Engineer: The target is a DUF2489 domain-containing protein from Mucilaginibacter: MGKLAGKQFNLNYMTLNQHAEFKRNNLIKKLVSNSRAIISNQIALPLGVKKMNMIISWIAHIEPIGNINLTVFKEYMSETGNLPLGSERLHYNPEFLKLQDEQLDRITIRFKAEVIDKCFEIIKNYADPISG

The starting antibody Fv, numbered sequentially along each chain, is: VH: DVQLQESGPSLVKPSQTLSLTCSVTGDDFSNFGVSWIRKFPGNRLEYMGYVSSSGKTYYNPSLKSRISITRDTSKNQYYLDLNSVTTEDTATYYCANRSFSYWGQGTLVTVSA VL: DIVLTQSPATLSVTPGNSVSLSCRASQSVENDVHWYQQKSHESPRLLIKYANNLQSGIPSRFRGRGRGTRFRLSINSVETEDFGMYFCQQTFTQLFTFGGGTKLEIK

Analyst: All structures and binding effects here are model predictions, so experiments could show something different.

Engineer: Would heavy-chain aspartate 27 to alanine and lysine 56 to asparagine, with light-chain glutamate 30 to tyrosine, be expected to raise or lower binding?

Analyst: They are predicted to lower it sharply, so the starting design remains the template. The variant has no reliable modelled placement on the target. In the template, light-chain Glu30 rests against the target's Arg106, while neither heavy-chain residue makes a lasting contact. Those contacts don't explain the drop.

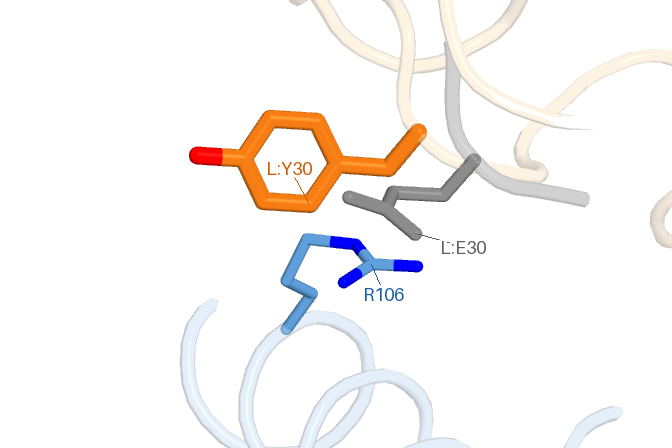
Light-chain glutamate 30 to tyrosine beside target Arg106, with the old side chain gray, the new one orange and target residues blue. The close-ups each come from a single predicted structure, whose polar contacts are dashed; the description keeps to bonds found in a majority of the models.

Engineer: Would heavy-chain phenylalanine 32 to tyrosine and arginine 98 to leucine, plus light-chain tyrosine 50 to histidine, strengthen the grip?

Analyst: No, the predicted grip is far weaker, and the model finds no convincing complex. Heavy-chain Phe32 only grazes the target, but Arg98 in CDR-H3 forms a salt bridge with target Glu114, which leucine cannot do. Light-chain Tyr50 in CDR-L2 hydrogen-bonds to target Glu79 and Arg110 and lies against Gln103 and Ile107. Losing either could be costly.

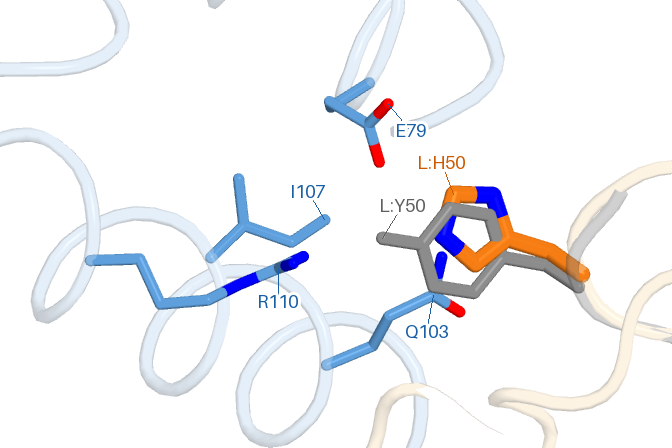
Light-chain tyrosine 50 to histidine, overlaid on the template's pose, with target Glu79, Gln103, Ile107 and Arg110.

Engineer: How does heavy-chain phenylalanine 32 to isoleucine, with light-chain glutamate 30 to tyrosine and phenylalanine 92 to methionine, alter the interaction?

Analyst: The predicted interaction is enhanced, and this variant becomes the template. Heavy-chain Ile32 and Ser53 now sit against target Thr71. Light-chain Tyr30 keeps the contact with target Arg106 while removing a negative charge near target Glu102, and light-chain Arg67 no longer lies close to the like-charged Arg106. Light-chain Met92 gives up phenylalanine's contact with Arg106. Better packing and less repulsion plausibly help, but no single edit can take the credit.

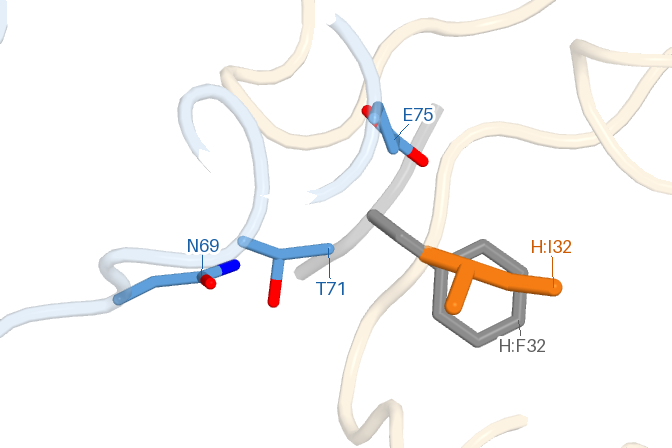
Heavy-chain phenylalanine 32 to isoleucine, with target Asn69, Thr71 and Glu75.

Engineer: What's light-chain tyrosine 50 to aspartate likely to do to binding?

Analyst: It is expected to diminish it greatly, with no dependable bound arrangement. Aspartate lacks the ring that covers target Gln103 and Ile107, and it would bring a negative charge toward target Glu79. As a lone edit, it marks light-chain Tyr50 as a probable anchor.

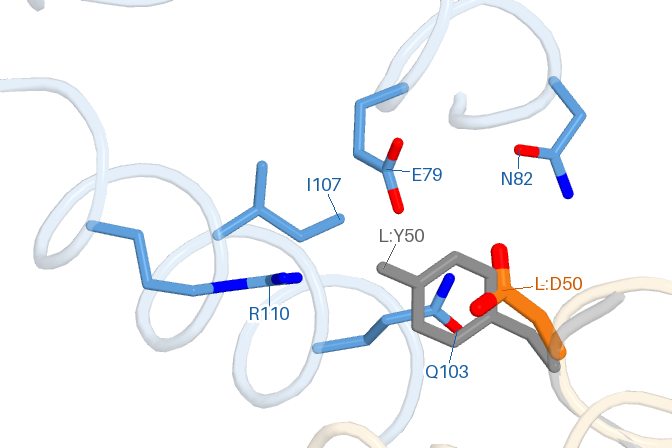
Light-chain tyrosine 50 to aspartate, overlaid on the template's pose, with target Glu79, Gln103, Ile107 and Arg110.

Engineer: I need a binder at least as good as the template. Does heavy-chain glycine 33 to lysine clear that bar?

Analyst: No, it is predicted to fall short. The backbone of Gly33 in CDR-H1 hydrogen-bonds to target Glu75, but lysine holds no contact despite its complementary charge. Heavy-chain Ser52 and Ser53 also lose bonds to the target, and new ones, including light-chain links to target Arg110, don't compensate. The long side chain probably doesn't fit.

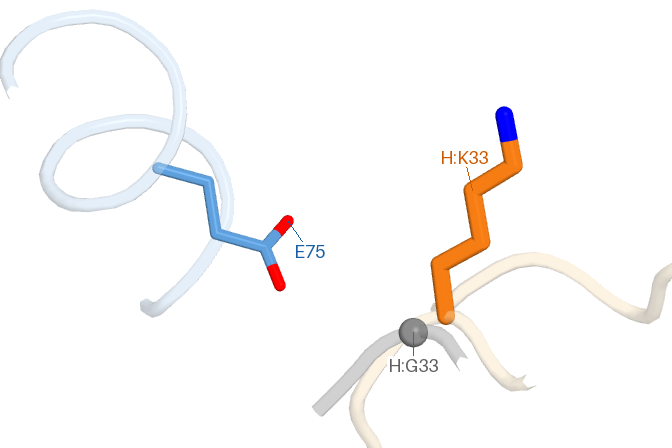
Heavy-chain glycine 33 to lysine, with target Glu75.

Engineer: Should heavy-chain arginine 98 to leucine, with light-chain tyrosine 30 to histidine and phenylalanine 96 to isoleucine, raise or lower binding?

Analyst: They are expected to lower it a great deal, and the model cannot settle on a complex. In this template, heavy-chain Arg98 pairs with target Glu75 and Glu114 and leans on Phe111, so leucine's lack of charge is a natural suspect. But the edits also alter light-chain Tyr30, against target Arg106, and Phe96, which skims target Arg110.

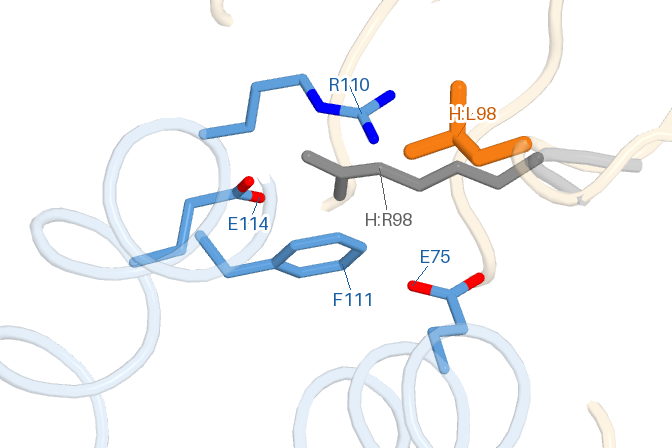
Heavy-chain arginine 98 to leucine, overlaid on the template's pose, with target Glu75, Arg110, Phe111 and Glu114.

Engineer: Would light-chain asparagine 31 to histidine tighten the hold on the target?

Analyst: No, it loosens the modelled hold considerably. Asn31 in CDR-L1 hydrogen-bonds to target Gln103 and Arg106. Histidine makes neither bond and instead rests on target Leu99, which light-chain Arg67 stops touching. The compact amide, able to both donate and accept hydrogen bonds, seems to suit this polar spot.

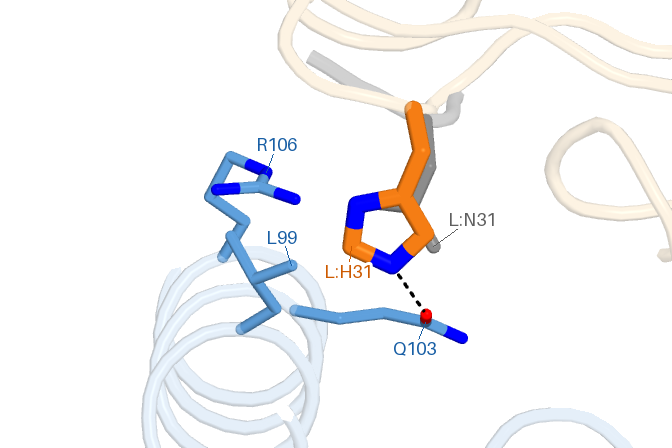
Light-chain asparagine 31 to histidine, with target Leu99, Gln103 and Arg106.

Engineer: Tell me how heavy-chain serine 52 to proline changes the interaction.

Analyst: The predicted interaction is diminished. Ser52 in CDR-H2 hydrogen-bonds to target Glu114, which proline, with no donor, only brushes. Heavy-chain Ser53 takes over bonding to Glu114 but lets go of target Asn69, Thr71 and Glu75. The loop appears to lose more than it recovers.

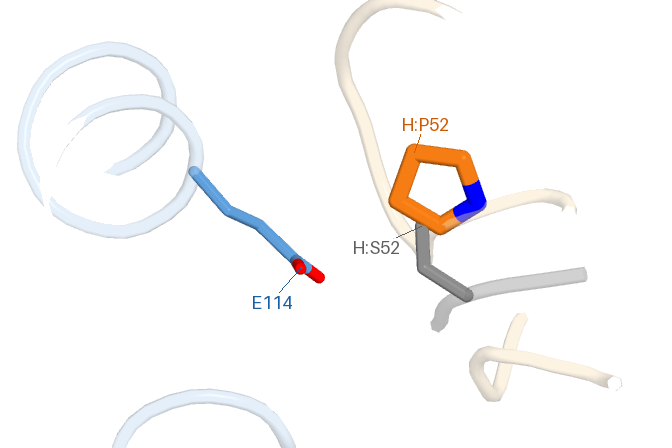
Heavy-chain serine 52 to proline, with target Glu114.

Engineer: What are heavy-chain phenylalanine 29 to leucine and light-chain tyrosine 50 to serine likely to do?

Analyst: They are predicted to weaken binding severely, leaving no trustworthy placement. Serine keeps a hydroxyl, but has neither tyrosine's reach toward target Glu79 and Arg110 nor its broad face for Ile107. Heavy-chain Phe29 has no stable target contact, though it may support its own loop.

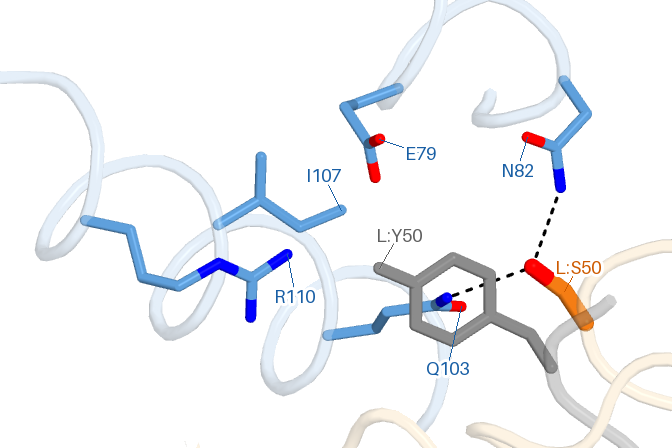
Light-chain tyrosine 50 to serine, with target Glu79, Gln103, Ile107 and Arg110.

Engineer: Does a variant with heavy-chain serine 54 to leucine and serine 99 to tyrosine at least match the template?

Analyst: No, it is expected to fall far short, and how it would sit is uncertain. Leucine cannot make Ser54's hydrogen bond to target Glu114. Ser99 only just reaches target Ser78 and Glu79, and a tyrosine there may crowd the interface. Either edit could be responsible.

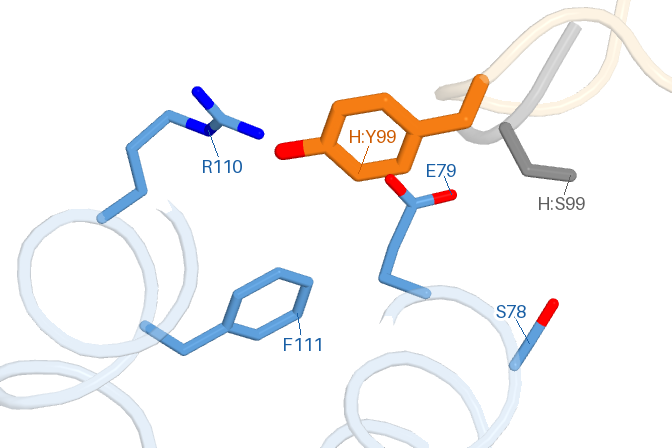
Heavy-chain serine 99 to tyrosine, with target Ser78, Glu79, Arg110 and Phe111.

Engineer: Would heavy-chain glycine 33 to serine be expected to raise or lower binding?

Analyst: It is predicted to raise it, and this variant is the new template. Serine keeps the backbone hydrogen bond to target Glu75 and adds a bond from its hydroxyl to the same residue. Set beside the lysine result, this suggests room for a small donor but not a long side chain.

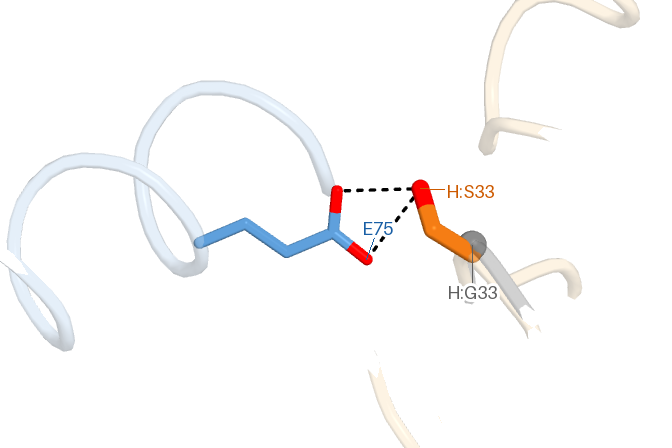
Heavy-chain glycine 33 to serine, with target Glu75.

Engineer: Would heavy-chain serine 52 to asparagine and light-chain asparagine 31 to leucine strengthen the grip?

Analyst: No, the computed grip weakens greatly. Heavy-chain Asn52 touches target Glu114 without hydrogen-bonding, and its neighbours Ser53 and Ser54 lose their bonds to target Glu75 and Glu114. Light-chain Leu31, like histidine earlier, trades the bonds to target Gln103 and Arg106 for contact with Leu99. Both sites lose polar pairings, so both may contribute.

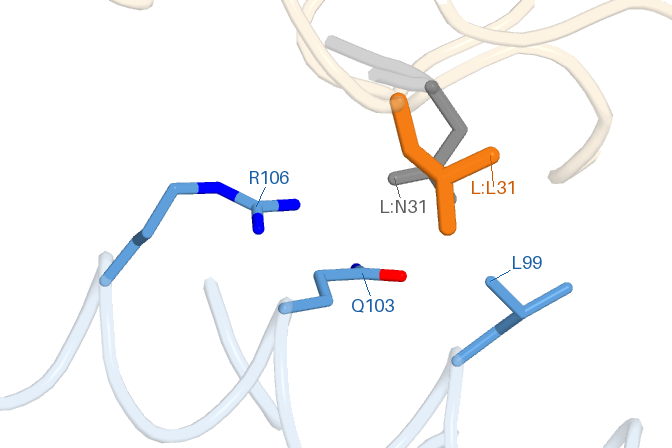
Light-chain asparagine 31 to leucine, with target Leu99, Gln103 and Arg106.

Engineer: How do heavy-chain arginine 98 to tyrosine and light-chain tyrosine 50 to histidine affect the interaction?

Analyst: The predicted interaction is heavily diminished, with no credible bound structure. A heavy-chain tyrosine might stack on target Phe111, but it cannot form salt bridges with Glu75 and Glu114. The light-chain histidine is shorter than tyrosine and offers target Ile107 less surface. Their effects can't be separated here.

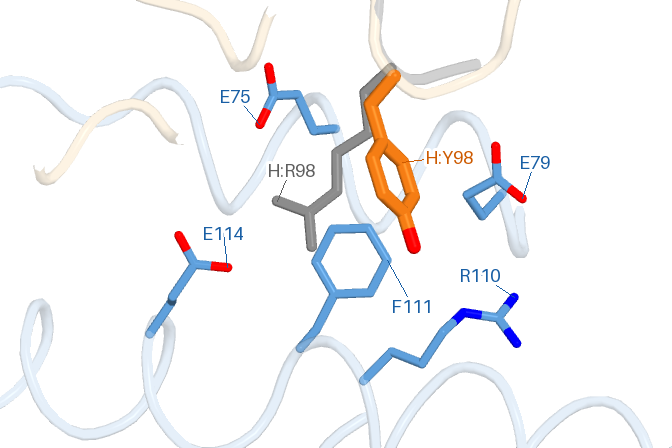
Heavy-chain arginine 98 to tyrosine, overlaid on the template's pose, with target Glu75, Phe111 and Glu114.

Engineer: What's the likely effect of light-chain lysine 49 to tyrosine?

Analyst: Binding is predicted to weaken. This framework lysine forms a salt bridge with target Glu79, whereas tyrosine lies against target Asn82. Light-chain Tyr50 gains packing with Glu79, and heavy-chain Ile32 loses it with target Thr71. The charge pair seems worth more than the added ring.

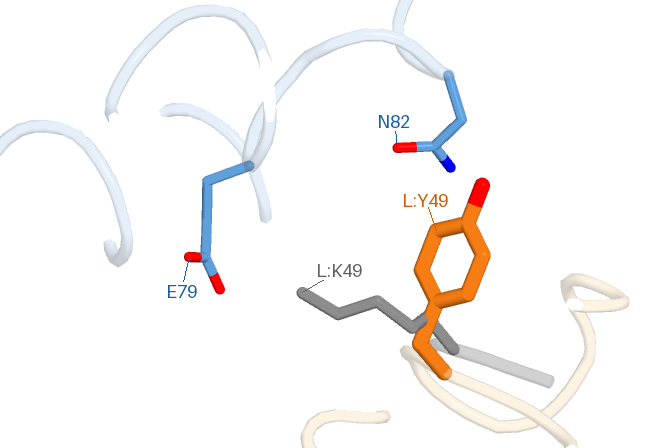
Light-chain lysine 49 to tyrosine, with target Glu79 and Asn82.

Engineer: Is heavy-chain asparagine 31 to histidine and serine 54 to aspartate, with light-chain lysine 49 to leucine, at least as good as the template?

Analyst: No, it is predicted to bind less well. Heavy-chain His31 adds a side-chain bond to target Asn69, and heavy-chain Lys56 gains a salt bridge with target Asp117. But heavy-chain Asp54 hardly meets target Glu114, perhaps because both are acidic, and Ser52 loses its bond there too. Light-chain Leu49 abandons the salt bridge with target Glu79. These losses probably outweigh the gains.

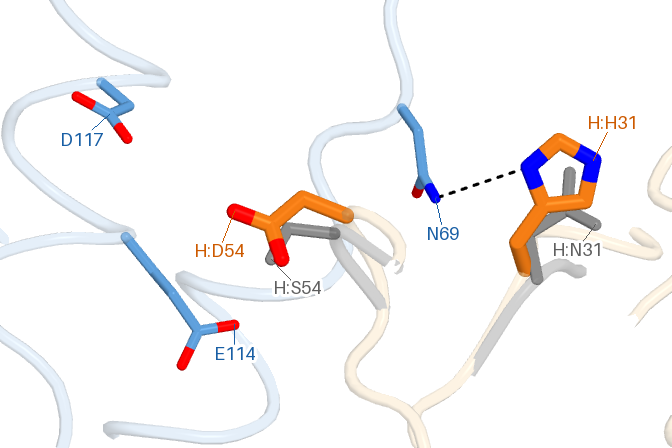
Heavy-chain serine 54 to aspartate and asparagine 31 to histidine, with target Asn69, Glu114 and Asp117.

Engineer: Should heavy-chain asparagine 31 to serine and serine 54 to asparagine raise or lower binding?

Analyst: They are expected to raise it, and both edits pass into the template. Ser31 keeps the backbone bond to target Asn69 and adds one to Thr71, although heavy-chain Ser30 and Ile32 lose their contacts with Thr71. Asn54 stays against target Glu114 and now hydrogen-bonds to its backbone. A neutral amide may suit this acidic spot, but neither edit is seen alone.

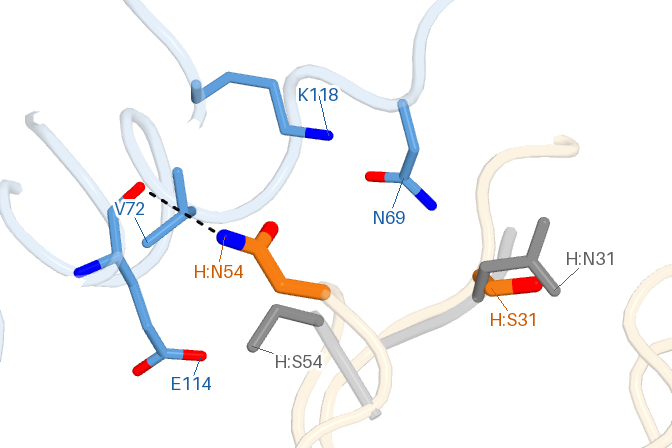
Heavy-chain serine 54 to asparagine and asparagine 31 to serine, with target Asn69, Val72, Glu114 and Lys118.

Engineer: Would heavy-chain serine 52 to aspartate and asparagine 54 to glutamine firm up the grip?

Analyst: No, the predicted grip is much weaker. Gln54 preserves asparagine's contacts, but Asp52 replaces a hydrogen bond to target Glu114 with a nearby like charge. Heavy-chain Ser53 also switches its bond from target Glu75 to Glu114. Repulsion at position 52 is the likelier cause, though it isn't isolated.

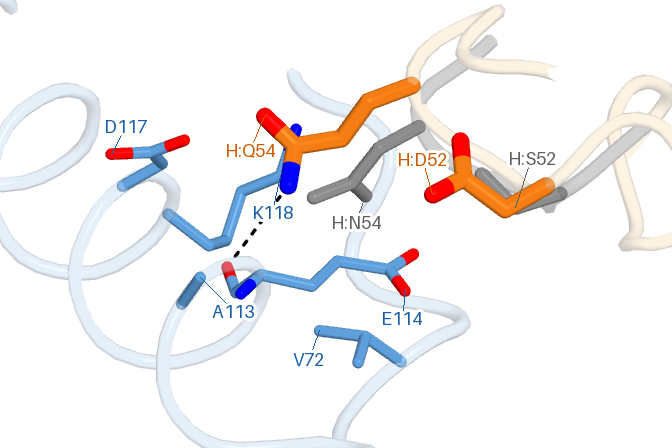
Heavy-chain asparagine 54 to glutamine and serine 52 to aspartate, with target Ala113, Glu114, Asp117 and Lys118.

Engineer: Which design is best overall?

Analyst: The current template, predicted to bind far better than the starting design, with a confidently modelled interface. It carries heavy-chain Ser31, Ile32, Ser33 and Asn54, and light-chain Tyr30 and Met92. Its sequence is: VH: DVQLQESGPSLVKPSQTLSLTCSVTGDDFSSISVSWIRKFPGNRLEYMGYVSSNGKTYYNPSLKSRISITRDTSKNQYYLDLNSVTTEDTATYYCANRSFSYWGQGTLVTVSA VL: DIVLTQSPATLSVTPGNSVSLSCRASQSVYNDVHWYQQKSHESPRLLIKYANNLQSGIPSRFRGRGRGTRFRLSINSVETEDFGMYFCQQTMTQLFTFGGGTKLEIK

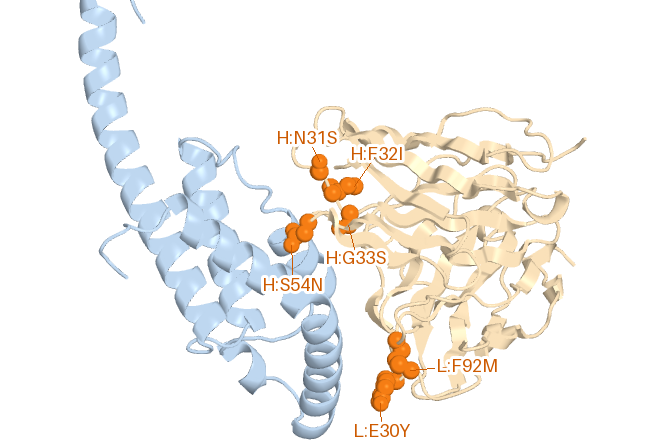
The whole final complex, with the target pale blue, the binder pale orange and side chains that differ from the start as orange spheres.

Engineer: What does this target want from a binder?

Analyst: The predictions favor meeting its acidic Glu75 and Glu114 with a positive charge and compact, neutral hydrogen-bond donors. On the heavy chain, that means Arg98, which also lies against target Phe111, serines at 33, 52 and 53, and Asn54. Arg98 is only ever changed alongside other residues, so its importance is inferred.

On the light chain, they favor aromatic Tyr50 across target Glu79, Gln103 and Ile107, positively charged Lys49 beside Glu79, and the amide of Asn31 for Gln103 and Arg106. In the best design, light-chain Asp32 and Tyr30 also engage target Arg106.

They disfavor acidic side chains facing the target's glutamates, a long residue at heavy-chain 33, a smaller one at light-chain 50, and giving up a hydrogen bond or salt bridge for packing alone.